# Editing a nanobody against a Mucilaginibacter LiaF-like protein

The target is a cell wall-active antibiotics response LiaF-like C-terminal domain-containing protein from Mucilaginibacter, possibly just one domain of it: MINTAIPFAANPTDSIDSNTVFGEVRKIIISKDFKGGKINNVFGKTELDFTNADIHGLAVLDISETFGETIIIVPEDWRVETDQTLIMATYEDNRQAGAQNINHNKVLIITGCSIFASIKVVRRQY

The starting binder is a nanobody of 122 residues: QVQLQESGGGLVQAGGSLRLSCAASGTISSRDVMGWYRQAPGKEREFVATILSSGRTLYADSVKGRFTISRDNAKNTVYLQMNSLKPEDTAVYYCAVVNLGSDPYGPLYLYWGQGTQVTVSS

Folding the sequences together gives this model.
């Protein structure tokens, strides 16, 4: 079989995009099979709330950020990994010490580029 | 459009090794995320391994230390070297690409290969 891949667009409800120029945006993601998306933030603040979302396998979030702040709120059992290029920028993940319930089939990859900007991954559970 | 072709699967005894290959063609860039998933009968598809554009590799805990992912950028091909195979590794292995596209405002695309069967007998 010569053509073995079958392309499919991500289901729109299982992806996000956000384009912010000046301002603050808060997005609440409730997809139970989140696949990823693209975030573009220039001179803004973006908050992505995944508290009630879920991943089955791997999701990719491509973040391009200049002079901005992005806050990503995730469940405690998500494995979050970064492949970001940081130029005068910071990436922080406030993983709790001693947490032992990471589900390795719920992987969020954060990629892209941040310039004079910050990304913070926050884990909120009561 | 991206096309993926897996190869290298087969039947192997427990403790043996296999090397899977996934050749990608079409519109693909070094930023795209390539990796391997697997699905055993009656189970949900699970992440196995990926190699990021930086060269950093990620593995599921169940295969860490036994499997090694690598990439040949000149051939747009990723490999999965599977050592110390166990019966629980029996599954259809799928290559996947998350295509970021050239448009920074455009959508992501997810491409799957057709899969290659790996069967590990005891």

The site lies largely on the target's strands and neighboring loops. The binder's first variable loop, CDR1, meets target Val60 and Asp62. CDR2 faces target Glu81, Asp83 and Ile109, while CDR3 runs along target Lys38 and Asn40 and reaches target Phe8. The nanobody's framework also makes contact.

Numbering is sequential along each chain, not an antibody scheme, and residues are the binder's unless marked as the target's. All structures and binding outcomes here are computed predictions, not measurements. Each trial edits the baseline, the best design so far.

Would changing proline 104 to threonine and tyrosine 105 to tryptophan improve the starting design? No, the prediction is a lateral change, and the baseline stays. In CDR3, Thr104 rests against target Asn40 and Ser64 instead of making a backbone hydrogen bond to the former. Trp105 still touches target Asn19 but leaves target Asn40, so the larger ring appears to add little.

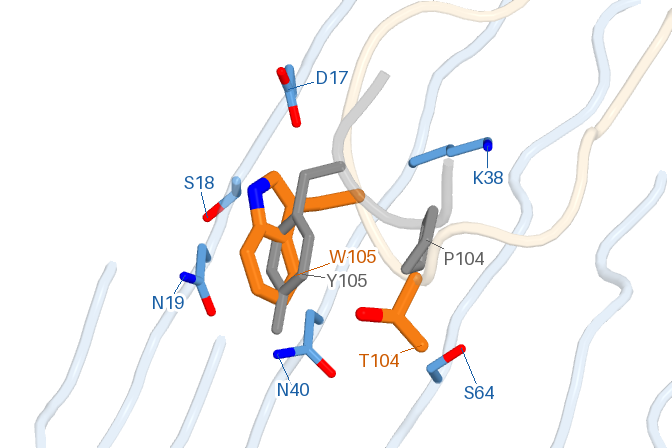
Proline 104 to threonine and tyrosine 105 to tryptophan, with old side chains gray, new ones orange, and target residues including Asn19, Asn40 and Ser64 blue. Each close-up shows one of several predicted models, with close polar atoms joined by dashes; the description keeps to bonds found in a majority of the models.

Does leucine 110 to arginine make a worse binder? No, it is predicted to bind better and becomes the baseline. Leu110 in CDR3 simply leans on target Phe8. Arg110 pairs its backbone with that residue's backbone and also hydrogen bonds to the main chain of target Leu58. Arginine's long, polar side chain suits exposed backbone oxygens, and the new bonds apparently outweigh the like charge of nearby target Lys35.

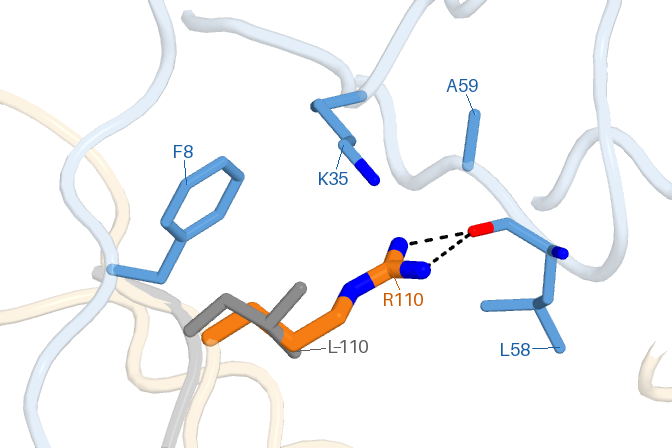
Leucine 110 to arginine, beside target Phe8, Lys35 and Leu58.

Are leucine 52 to aspartate and tyrosine 111 to leucine likely to strengthen binding? No, they are predicted to weaken it greatly and are dropped. In the baseline, Leu52 of CDR2 lies against target Asp83 and Ile109, and Tyr111 of CDR3 against target Pro7. The variant cannot be placed reliably, so its contacts are unknown. Putting one acid beside another is a plausible cause, though neither edit is tested alone.

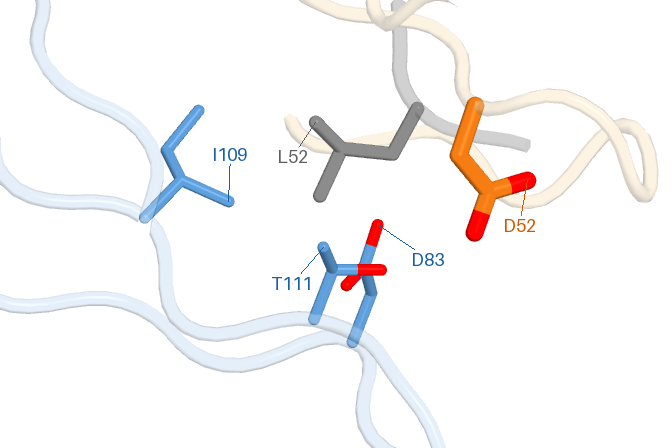
Leucine 52 to aspartate, near target Asp83, Ile109 and Thr111.

Would I regret ordering aspartate 103 to asparagine? Not really, as predicted binding is about the same, and the baseline stands. Both CDR3 residues hydrogen bond to target Lys38 through their backbone, which may explain why the negative charge is dispensable.

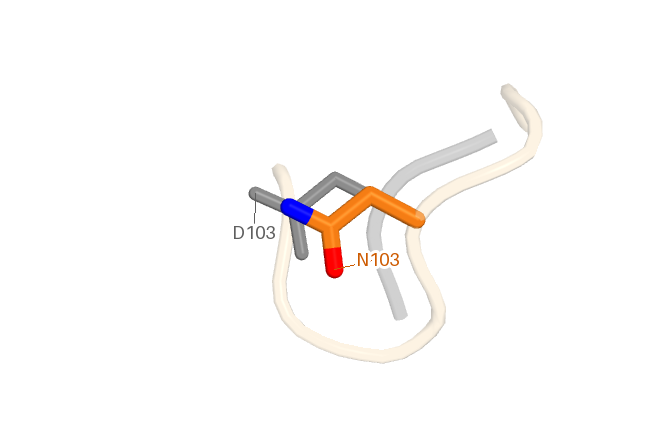
Aspartate 103 to asparagine, with no target residue close enough to draw.

What do serine 53 to tyrosine, arginine 56 to asparagine, leucine 100 to serine and arginine 110 to proline do to affinity? They lower predicted affinity sharply, and none is kept. In the baseline, Ser53 hydrogen bonds to target Asp83, Arg56 forms a salt bridge with target Glu81, and the backbones of Leu100 and Arg110 bond to target Lys38 and Phe8, respectively. Tyrosine adds bulk, asparagine removes a charge and proline lacks a backbone amide hydrogen. With no dependable model of the variant complex, blame cannot be assigned.

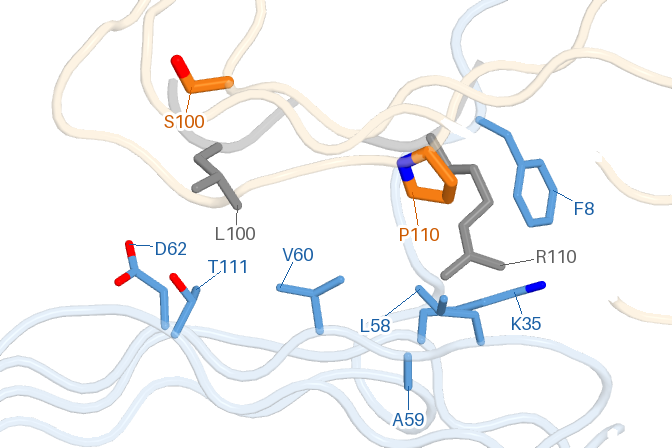
Arginine 110 to proline and leucine 100 to serine, overlaid on the baseline's pose near target Phe8, Leu58, Val60 and Asp62.

Would arginine 56 to lysine, valine 98 to isoleucine, proline 104 to asparagine and leucine 108 to isoleucine improve the baseline? Yes, this is a predicted improvement, and all four carry forward. Lys56 preserves the salt bridge to target Glu81, though not the bond to target Thr82 in this model. Ile98 stays on target Val60, while Ile108 keeps target Gly37 and Lys38 but leaves target Gly36 and Val60. Asn104 retains the backbone bond to target Asn40 and adds a hydrogen bond to target Ser64, which proline's side chain cannot offer. That may help, but this trial does not separate the edits.

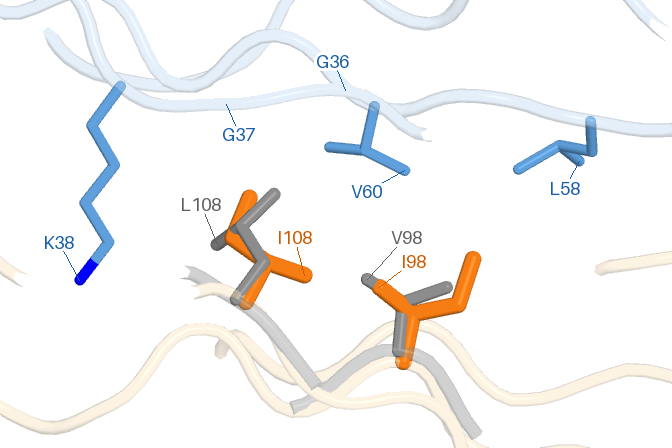
Leucine 108 to isoleucine and valine 98 to isoleucine, near target Gly37, Lys38, Leu58 and Val60.

Is binding worse with arginine 31 to alanine, serine 53 to threonine, glycine 101 to tyrosine and aspartate 103 to tryptophan? Yes, it is predicted to be far worse, so the baseline holds. Ala31 in CDR1 loses the salt bridge to target Asp62, whereas Thr53 keeps serine's bonds to target Asp83. Like the glycine it replaces, Tyr101 finds no lasting partner. Trp103 gives up the backbone bond to target Lys38, and Asn104 lets go of target Asn40 and Ser64. Both the missing charge and a CDR3 disturbed by bulky rings could contribute.

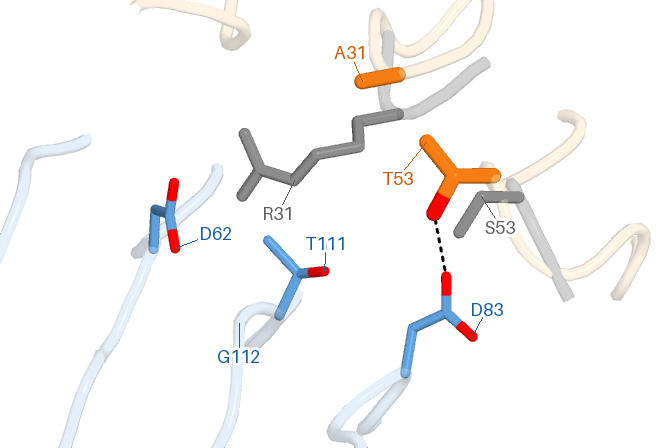
Serine 53 to threonine and arginine 31 to alanine, near target Asp62 and Asp83.

Are valine 33 to isoleucine and glycine 106 to glutamate likely to strengthen binding? Yes, the prediction favors them, and both enter the baseline. Ile33 in CDR1 brings a slightly larger hydrophobic group to the same partner, target Val60. Gly106 only grazes the target, while Glu106 takes over from Tyr105 in making a backbone bond to target Lys38. Snugger packing or a better-set loop could explain the gain, which comes despite Ser53 losing a bond to target Asp83.

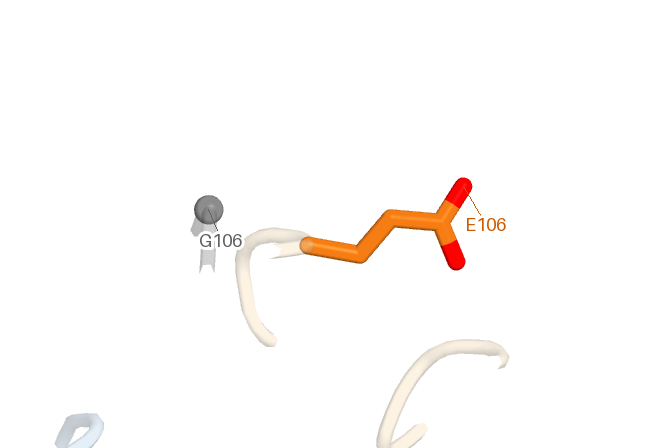
Glycine 106 to glutamate, with no target residue near enough to show.

Would I regret changing isoleucine 98 to valine, its starting residue? Not really, since modelled binding hardly moves, and the baseline keeps Ile98. Either side chain sits against target Val60. This suggests that the earlier gain involving Ile98 owes more to the accompanying edits.

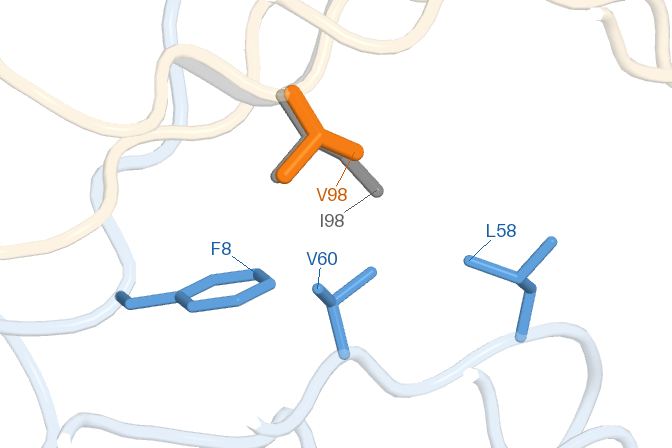
Isoleucine 98 to valine, beside target Phe8, Leu58 and Val60.

What does tyrosine 111 to histidine do to affinity? Nothing meaningful in the prediction, so Tyr111 stays. Both rings rest on target Ala5, a contact that the smaller histidine seems to serve equally well.

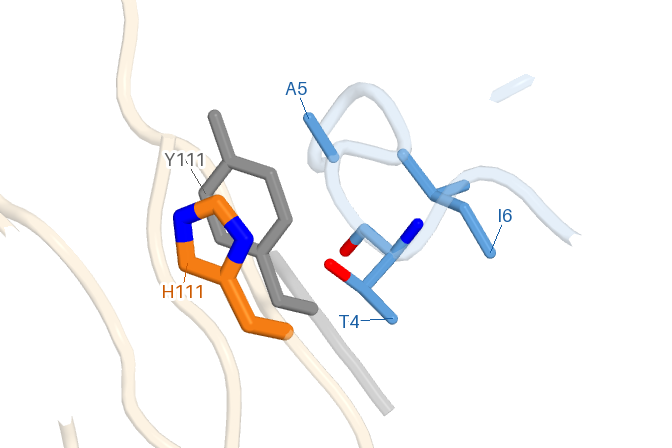
Tyrosine 111 to histidine, beside target Thr4, Ala5 and Ile6.

Would leucine 100 to asparagine and tyrosine 109 to lysine improve the baseline? No, they are a predicted setback and are left out. Asn100 keeps the backbone bond to target Lys38 and adds a hydrogen bond to target Asp62. However, Lys109 in CDR3 loses tyrosine's contact with target Pro7 and finds no replacement. Aromatic rings stack well against proline, so that loss may outweigh the new bond.

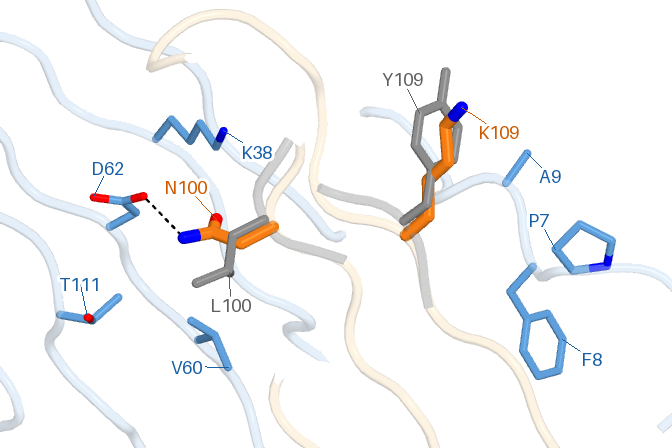
Leucine 100 to asparagine and tyrosine 109 to lysine, near target Pro7, Lys38 and Asp62.

Is binding worse with leucine 100 to methionine and tyrosine 111 to phenylalanine? No, it is computed to be equivalent, and the baseline is unchanged. Met100 holds the backbone bond to target Lys38 and extends to target Val60 and Asp62, without evident benefit. Phe111 still touches target Ala5, so tyrosine's hydroxyl looks unnecessary.

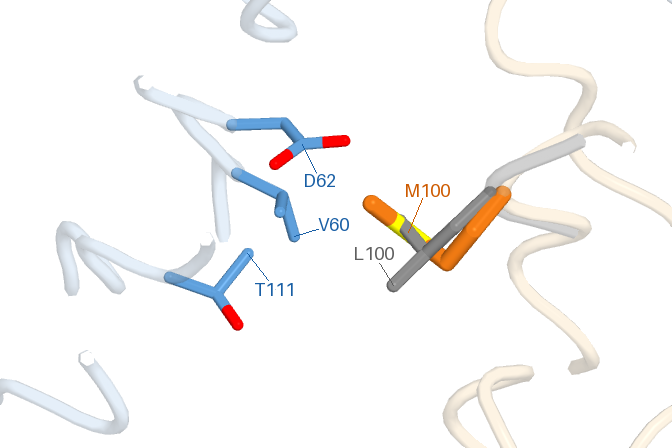
Leucine 100 to methionine, near target Val60, Asp62 and Thr111.

Is leucine 52 to histidine likely to strengthen binding? No, it is expected to weaken it greatly, and Leu52 remains. His52 gains a hydrogen bond to target Asp83 but loses leucine's hydrophobic contact with target Ile109. Framework contacts with target His56, Leu58 and Asn105 also disappear. This single edit suggests that leucine helps seat the whole nanobody in a way that an extra polar bond cannot replace.

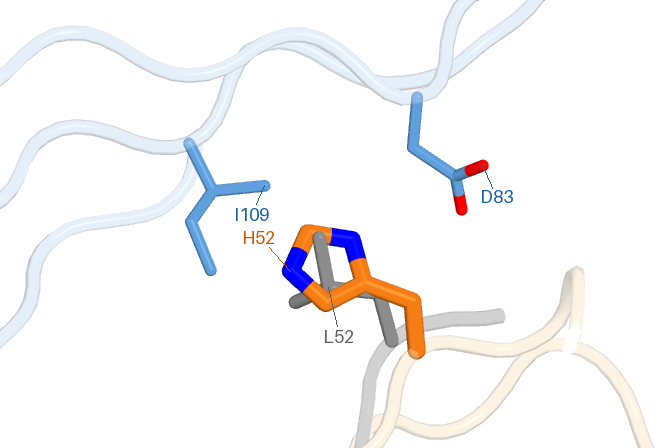
Leucine 52 to histidine, beside target Asp83 and Ile109.

Would I regret ordering aspartate 103 to leucine with asparagine 104 to arginine? Not really, because predicted binding is level, and the baseline stands. Leu103 preserves the backbone bond to target Lys38. Arg104 trades the hydrogen bond to target Ser64 for a wider network, including a salt bridge with target Asp62, but brings its positive charge close to target Lys38. Repulsion and the cost of ordering a long side chain may cancel the gains.

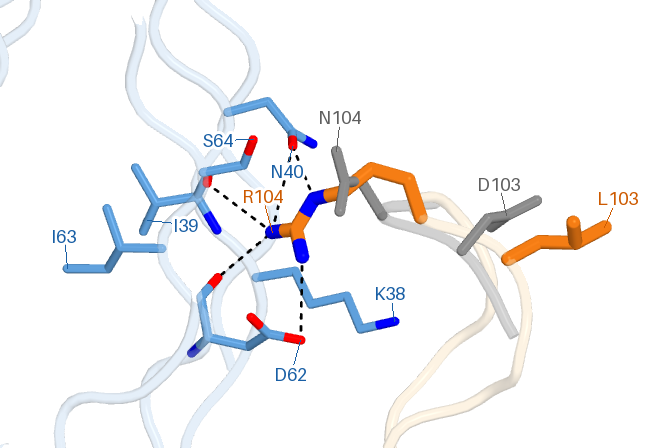
Asparagine 104 to arginine and aspartate 103 to leucine, near target Lys38, Asn40, Asp62 and Ser64.

What do leucine 100 to tyrosine and tyrosine 109 to lysine do to affinity? They lower it in the prediction and are not kept. Tyr100 maintains the backbone bond to target Lys38 and spreads over target Val60, Asp62 and Thr111, while Lys109 again loses target Pro7. Two setbacks sharing Lys109 make it the likelier cause, although each also alters position 100.

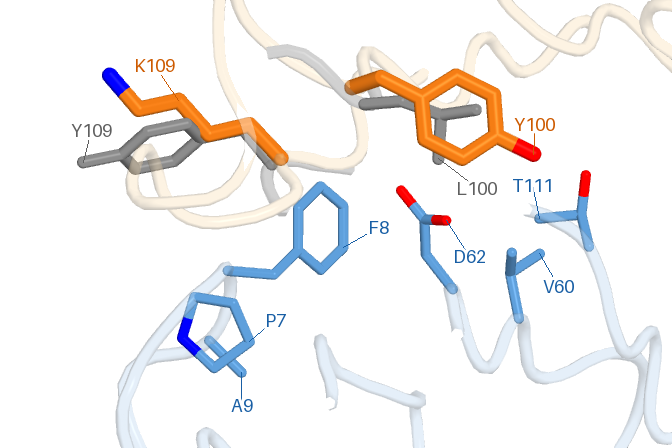
Leucine 100 to tyrosine and tyrosine 109 to lysine, near target Pro7, Val60 and Asp62.

Would arginine 31 to lysine, leucine 52 to isoleucine, serine 54 to aspartate and tyrosine 109 to phenylalanine improve the baseline? No, they are a large predicted setback and are discarded. Lys31 abandons the salt bridge with target Asp62 for hydrogen bonds to target Asp83 and Thr85. Asp54 replaces serine's bonds to target Asp83 with a like charge beside it. Ile52 and Phe109 keep their predecessors' partners, so the two disrupted polar contacts are the stronger suspects, though some framework contacts are lost too.

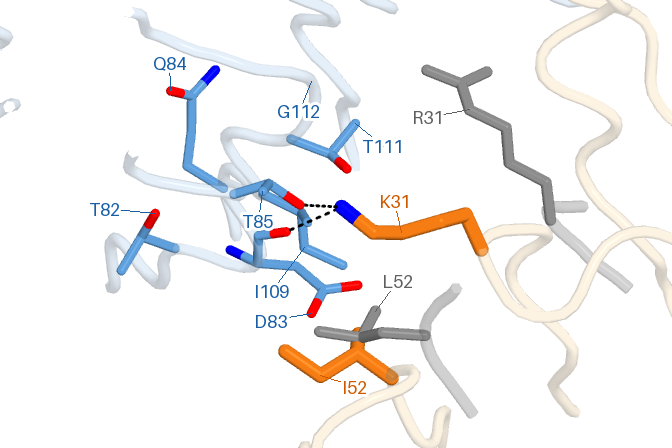
Leucine 52 to isoleucine and arginine 31 to lysine, near target Asp83, Thr85 and Ile109.

The best design is the baseline reached in the eighth trial, carrying Ile33, Lys56, Ile98, Asn104, Glu106, Ile108 and Arg110. Its interface is modelled with confidence, and it is predicted to bind far better than the start.

Its sequence is: QVQLQESGGGLVQAGGSLRLSCAASGTISSRDIMGWYRQAPGKEREFVATILSSGKTLYADSVKGRFTISRDNAKNTVYLQMNSLKPEDTAVYYCAVINLGSDNYEPIYRYWGQGTQVTVSS

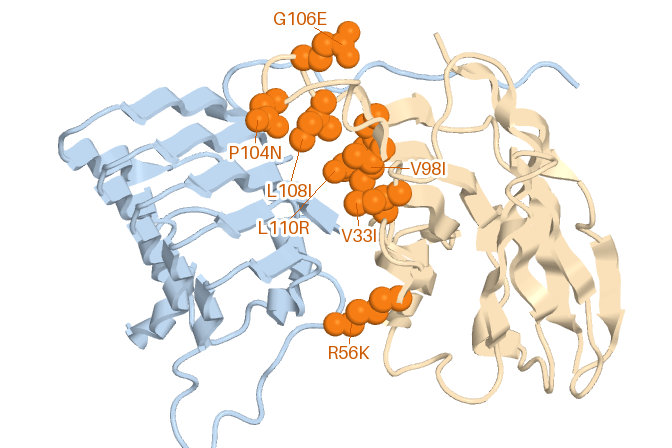
The whole final complex, with the target pale blue, the binder pale orange and side chains that differ from the start as orange spheres.

What does this target want from a binder? The clearest predicted preferences, each supported by a single edit, are leucine at 52 against target Ile109 and arginine at 110 bonding to the target's backbone. Grouped edits more tentatively favor Arg31 opposite target Asp62, small hydroxyl side chains at 53 and 54 beside target Asp83, a positive charge at 56 for target Glu81, and an aromatic ring at 109 on target Pro7.

The favored design also covers target Val60 with branched hydrophobic residues at 33 and 98, rests its framework on target Leu58, and bonds its CDR3 backbone, including Asn104 and Glu106, to target Asn40 and Lys38. Positions 98, 103 and 111 tolerate some variety. The predictions argue against polar residues at 52, acids next to target Asp83 and lysine at 109, and they do not reliably reward extra contacts at 100 or 104.